User: The target is the NadR/Ttd14 AAA domain-containing protein from Nitrobacteraceae.

Target sequence: MKVINLWAGPGAGKSTTAAGLFFKMKCAGYKVELVTEYAKDLTYERQWALRRCQMHVSREQARRQARLIGQVDFCITDSPLLLGLHYARPRDLPSVQRFVERQWGLYENVNFYLNRVKPYQSYGRSGNEDGARTIDRSLRILLDERGMSYCRLDGDEHAPERILHFLKLTGHLD

Starting binder: MKEELKELKKELAKQFRKVLNGEITEDGLKELLDLMKRLIDVLKKYIEENGKDAKKEIEYLEYLKKAKEFYLSKYKKLQ

Here is the predicted structure of the unmutated complex.
């Protein structure tokens, strides 16, 4: 199974891009499923203790992806399994890393990084934006330090179409 | 010939990532176009040898031709 991984900091359009790509691929007749971010479920359910346990988050994220093996050709996710390396506390990192690396190895991974569209002036006042851009840098460092191949593109309304174009052009959809 | 197609697709993906990850440059587009031309030429030969059994390759060829025209237009605008 091929996994299309969308990498971005919070608010950079990864969930919208994942949904748009899923729509386009379904309409084109591909056997594809969308695996969304489990940590958001825990946030909406107010399960704060579980949300802070990266091993729990990573296990459930991996389970949701692994159940698709042998049933579809493609998985789209806005929560790449290796994203757990960014969120794991130093104490938990060795066990989380061993787990997510093993799970990552089950798939052919195709990676896209979504550049944050520069915010309008109304967004430039929030400390949340500064924190989000720090995460953006940390994710790029993670990808680069691991020697991972990825495509950069703007996290705008055209991102799904550009991702689909890359996949077609390079023969990933064969 | 299948092995040559696989290697050219890998080279194309690598070059296309470079074009997407950096600024679009004349040299970057030229290398992309050269790889697309090579892939088109090998793909045409494969289709000629395999006929109607190469249905997916025919569809891929038509997509590559359209994409090459698009990037050629971008290349000419930078000259």
């Amino acid at each position: 199974m091929k996994v299309i991984n969308l990498w971005a900091g919070p608010g950079a359009g990864k969930s919208t891009t994942a949904a748009g790509l899923f729509f386009k691929m379904k309409c084109a007749g591909y056997k594809v499923e969308l695996v969304t971010e489990y940590a958001k479920d825990l946030t909406y359910e107010r399960q704060w203790a579980l949300r802070r346990c990266q091993m729990h988050v990573s296990r459930e994220q991996a389970r949701r992806q692994a159940r698709l093996i042998g049933q579809v050709d493609f998985c789209i996710t806005d929560s790449p399994l290796l994203l757990g390396l960014h969120y794991a506390r130093p104490r938990d990192l060795p066990s989380v890393q061993r787990f997510v690396e093993r799970q990552w190895g089950l798939y052919e991974n195709v990676n896209f990084y979504l550049n944050r569209v520069k915010p309008y002036q109304s967004y430039g006042r929030s400390g949340n934006e500064d924190g989000a851009r720090t995460i953006d840098r940390s994710l790029r460092i993670l990808l680069d330090e691991r020697g991972m191949s990825y495509c950069r593109l703007d996290g705008d309304e055209h991102a799904p179409e550009r991702i689909l174009h890359f996949l077609k052009l390079t023969g990933h959809l064969d | 010939m299948k092995e040559e197609l696989k290697e050219l697709k890998k080279e194309l993906a690598k070059q296309f990532r470079k074009v997407l990850n950096g600024e679009i440059t004349e040299d970057g587009l030229k290398e992309l176009l050269d790889l697309m031309k090579r892939l088109i030429d090998v793909l045409k030969k494969y289709i000629e040898e395999n006929g109607k059994d190469a249905k997916k390759e025919i569809e891929y060829l038509e997509y590559l031709k359209k994409a090459k025209e698009f990037y050629l237009s971008k290349y000419k605008k930078l000259q």

Reply: Every structure and binding effect discussed here is computed rather than measured.

User: In the first trial, how does K9->Q, in binder helix 1, bind compared with the starting design?

Reply: It is predicted to bind more tightly and becomes the running best. K9 forms a salt bridge with target D174, whereas Q9 rests against target T170. Binder R17 and N21 also lose some contacts, including N21's hydrogen bond to the target's Y150 backbone. The salt bridge seems dispensable, but the contacts don't explain the gain.

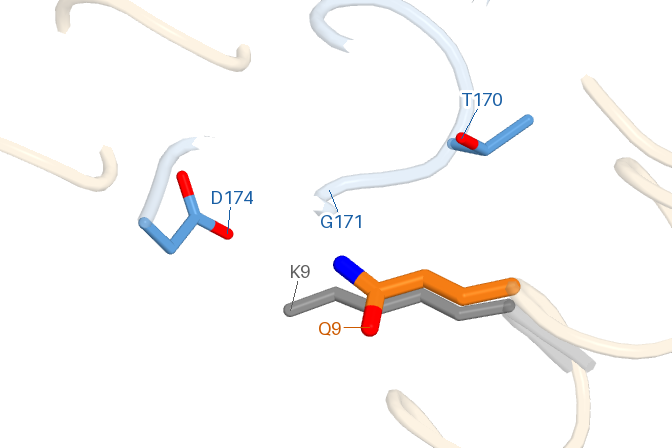
K9->Q with target T170, G171 and D174, showing the old side chain in gray, the new in orange and target residues in blue. Here and below, any dashes link polar atoms that lie close in one sampled model; the text counts only contacts that most of the models share.

User: Is L64->Y, in binder helix 3, an upgrade or a downgrade?

Reply: A large predicted downgrade. L64 only grazes target L169, and with tyrosine no reliable binding pose emerges. The bulkier ring may not fit here.

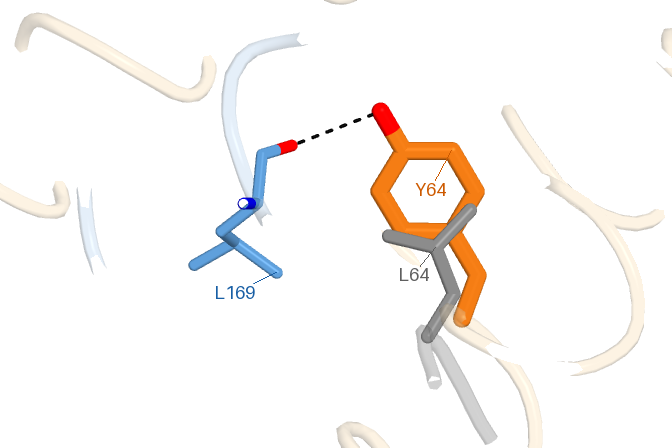
L64->Y with target L169.

User: Characterise the binding outcome of M36->K, in binder helix 2.

Reply: Predicted binding is severely impaired. M36 hardly reaches target L169, yet the lysine variant cannot be placed with confidence. A charge may disturb hydrophobic packing among the binder's helices.

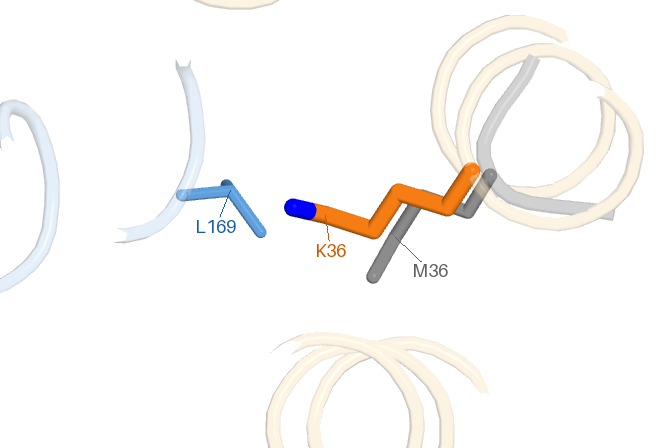
M36->K overlaid on the earlier pose, with target L169.

User: How does Y63->K, in binder helix 3, compare with the running best?

Reply: It is expected to bind far more weakly. Y63 hydrogen-bonds to target H165 and lies against H165, K168 and L169, all in one helix. Lysine leaves the pose uncertain, perhaps because it removes a broad ring and brings positive charge near K168.

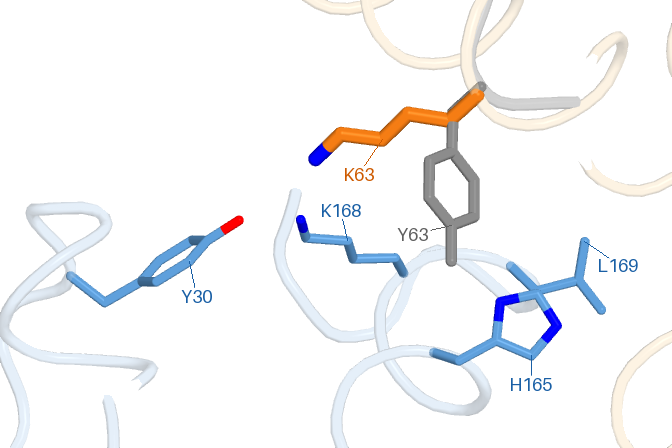
Y63->K overlaid on the earlier pose, with target Y30, H165, K168 and L169.

User: Is Y63->M an upgrade or a downgrade?

Reply: A steep downgrade in the predictions. No dependable pose takes the place of tyrosine's contacts with target H165, K168 and L169, suggesting that a flexible hydrophobic chain is not enough.

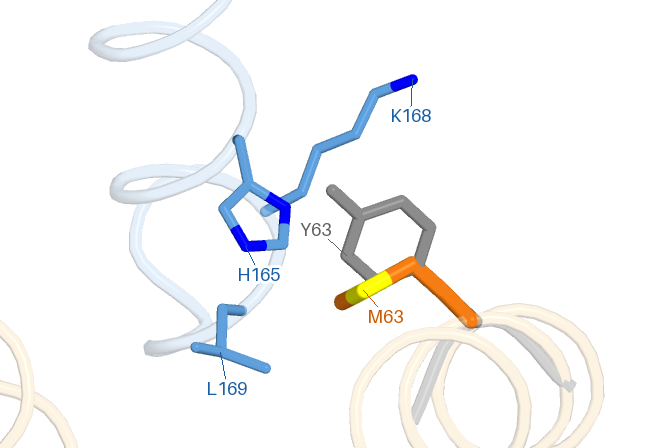
Y63->M overlaid on the earlier pose, with target H165, K168 and L169.

User: What is the outcome of Y71->F, in binder helix 3?

Reply: Computed binding is greatly impaired. Y71 hydrogen-bonds to target H165, while phenylalanine, lacking the hydroxyl, keeps no stable target contact. Binder F16 also loses H165, although binder R17 regains target S149 and binder N21 its bond to the Y150 backbone. The hydroxyl probably helps anchor the binder on H165.

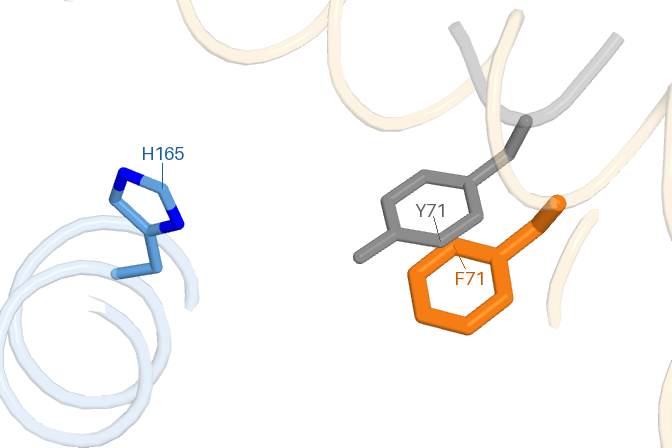
Y71->F with target H165.

User: Describe how Y63->S binds compared with the running best.

Reply: Much more weakly, by prediction, and without a trustworthy pose. Serine has a hydroxyl but is probably too short to reach target H165 or cover K168 and L169 as tyrosine does.

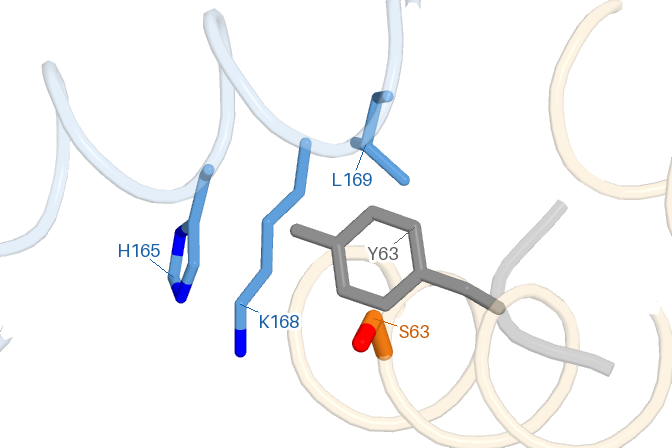
Y63->S with target H165, K168 and L169.

User: Would Y63->V be an upgrade or a downgrade?

Reply: A major modelled downgrade, with the binder's placement unresolved. Valine likely cannot span the target surface that tyrosine covers, and its branching near the backbone is less favorable in a helix.

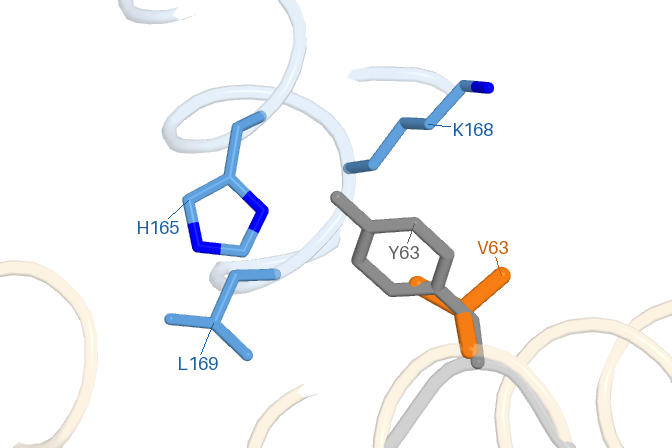
Y63->V overlaid on the earlier pose, with target H165, K168 and L169.

User: Characterise the outcome of L20->Q, in binder helix 1.

Reply: Binding is predicted to suffer badly. L20 nestles against target C151, L153 and F166, whereas glutamine yields no convincing pose. This hydrophobic patch probably offers a polar amide little in return for shedding water.

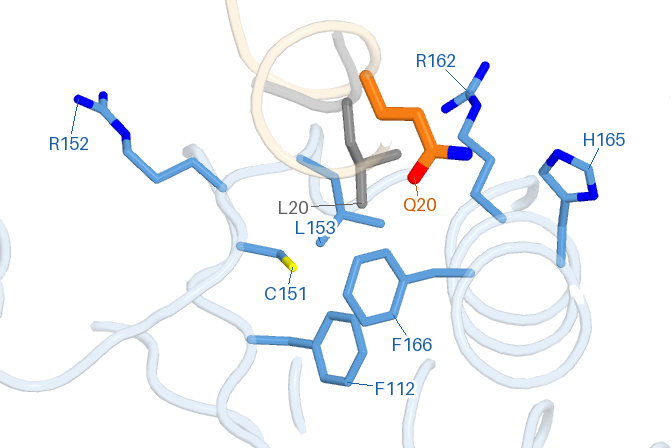
L20->Q overlaid on the earlier pose, with target F112, C151, R152, L153, R162, H165 and F166.

User: How does L20->M compare with the running best?

Reply: It is predicted to bind more tightly and joins Q9 in the running best. Of leucine's target partners, M20 keeps only C151, but binder R17 recovers target S149 and binder N21 its hydrogen bond to the Y150 backbone. A flexible, still hydrophobic side chain may let helix 1 settle better.

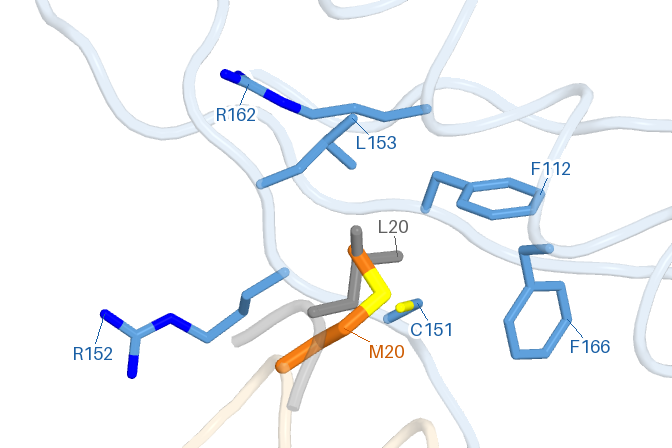
L20->M with target F112, C151, R152, L153, R162 and F166.

User: Is Y60->D, in binder helix 3, an upgrade or a downgrade?

Reply: A large computed downgrade, with no credible pose. Y60 leans on target L169 and hydrogen-bonds to its backbone. Short, charged aspartate is probably unable to do either.

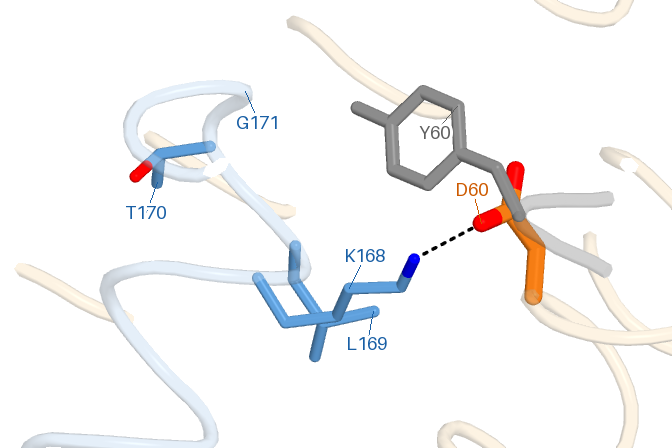
Y60->D with target K168, L169, T170 and G171.

User: What is the binding outcome of Y63->I?

Reply: Sharply impaired, according to the predictions, which settle on no firm pose. Isoleucine is hydrophobic, but apparently cannot stand in for tyrosine's flat face against target H165, K168 and L169.

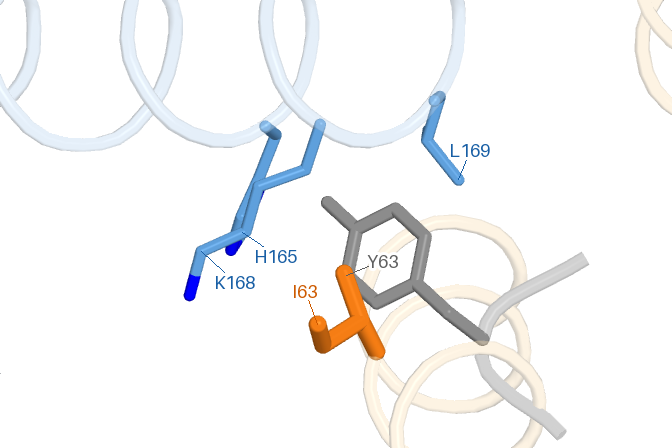
Y63->I with target H165, K168 and L169.

User: How does F16->H, in binder helix 1, bind relative to the running best?

Reply: It is expected to bind more weakly. F16 touches target H165, F166 and L169, and histidine retains F166 and L169 but loses H165. The smaller, more polar ring likely fills this largely hydrophobic spot less well.

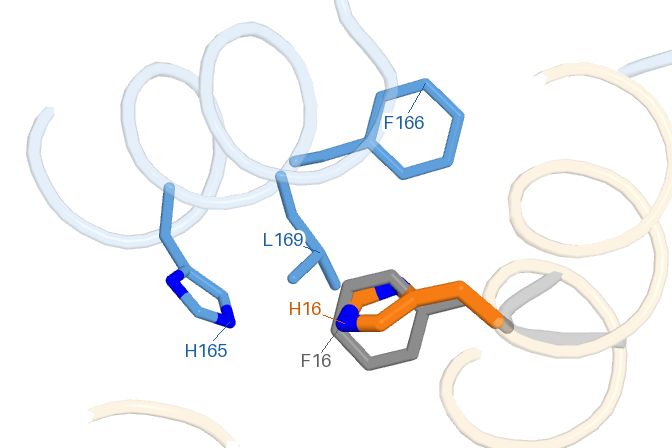
F16->H with target H165, F166 and L169.

User: Is Q9->L in the binder an upgrade or a downgrade?

Reply: A big predicted downgrade. Both side chains sit against target T170, so the contacts don't account for it. A neutral polar group may suit this position better than a hydrophobic one.

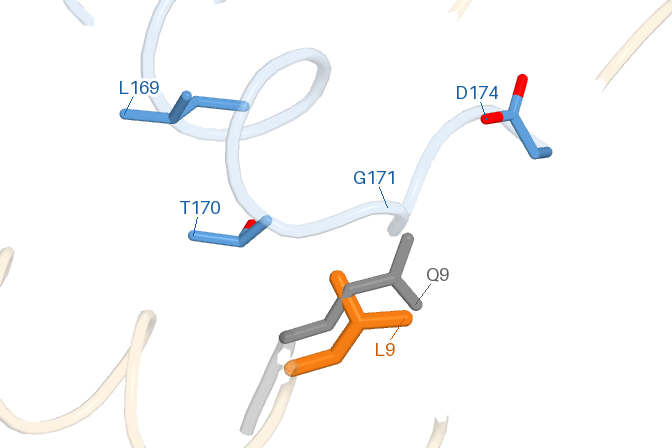
Q9->L with target L169, T170, G171 and D174.

User: Characterise the outcome of R17->H, in binder helix 1.

Reply: Modelled binding is heavily impaired. R17 lies against target S149, Y150 and F166. Histidine touches Y150 and C151 and hydrogen-bonds to the Y150 backbone, but gives up S149 and F166. Binder Y60 also shifts its packing from target L169 to G171. The new bond apparently cannot offset the lost hydrophobic contacts.

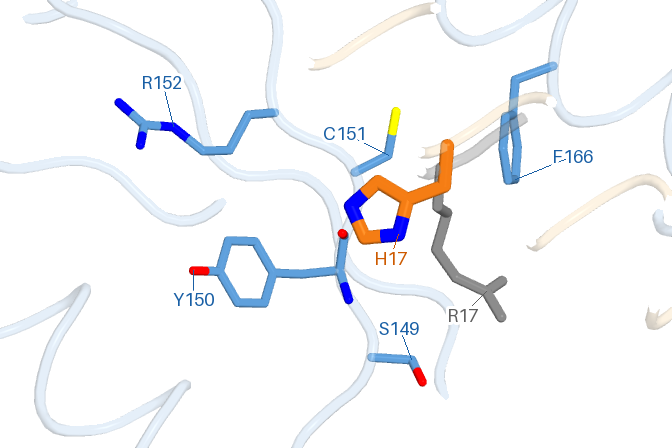
R17->H with target S149, Y150, C151, R152 and F166.

User: Describe how R17->I binds compared with the running best.

Reply: It is predicted to bind more tightly, and is carried forward with Q9 and M20. Isoleucine keeps arginine's contacts with target Y150 and F166 and trades S149 for C151. A compact nonpolar side chain that still reaches F166 seems to suit this patch better than a charged one.

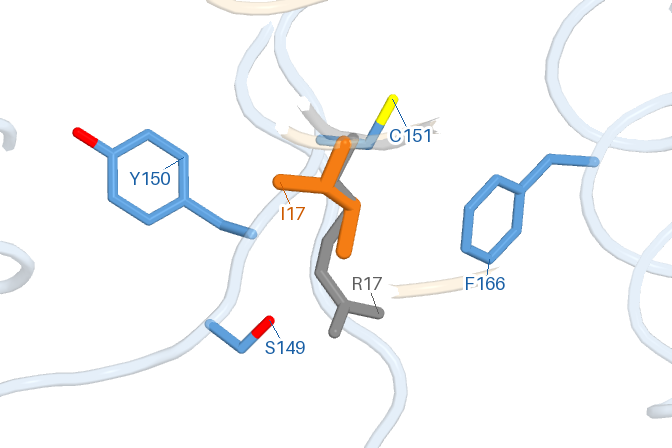
R17->I with target S149, Y150, C151 and F166.

User: Is Y63->F an upgrade or a downgrade?

Reply: Neither. It is predicted to be roughly a sideways move, so the running best keeps Y63. Phenylalanine loses the hydrogen bond to target H165 but still covers H165, K168 and L169. Since every nonaromatic replacement tried here fares far worse, the ring appears to be what matters.

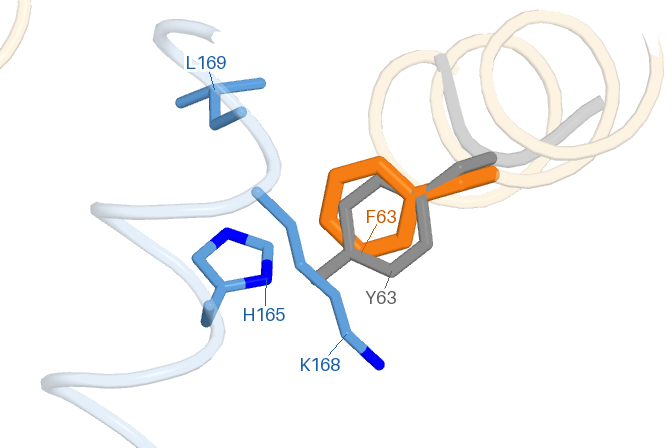
Y63->F with target H165, K168 and L169.

User: Which design is best overall?

Reply: The one combining K9->Q, L20->M and R17->I. It is predicted to bind far better than the starting design, and its interface is modelled with confidence.

Final binder: MKEELKELQKELAKQFIKVMNGEITEDGLKELLDLMKRLIDVLKKYIEENGKDAKKEIEYLEYLKKAKEFYLSKYKKLQ

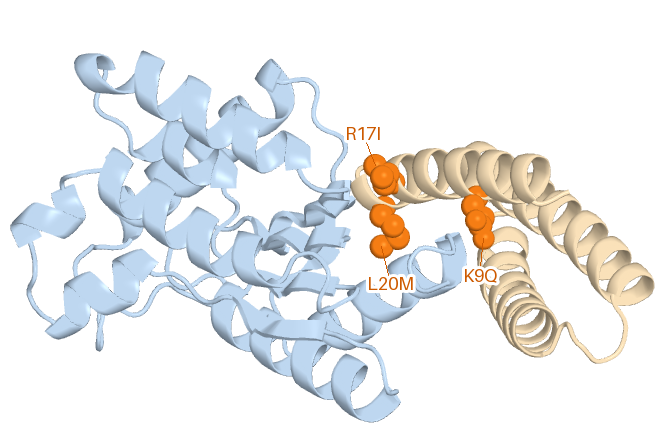
The final complex, with the target in pale blue, the binder in pale orange and side chains that differ from the start as orange spheres.

User: What does this target want from a binder?

Reply: The predictions favor aromatic side chains around the target helix bearing H165, F166 and L169. That means phenylalanine at binder position 16, tyrosine or phenylalanine at 63, and tyrosine at 60 and 71, which hydrogen-bond to the L169 backbone and H165 respectively. The hydroxyl looks optional at 63 but important at 71.

Near target Y150 and C151, they favor hydrophobic isoleucine at binder position 17 and methionine at 20, and beside target T170, glutamine at 9. Binder L12 and A13 add packing and N21 bonds to the target backbone, though these positions are untested.

They disfavor nonaromatic residues at binder position 63, histidine at 16 or 17, glutamine at 20, aspartate at 60 and leucine at 9. They also argue against lysine at 36 and tyrosine at 64, even though the original side chains there scarcely meet the target.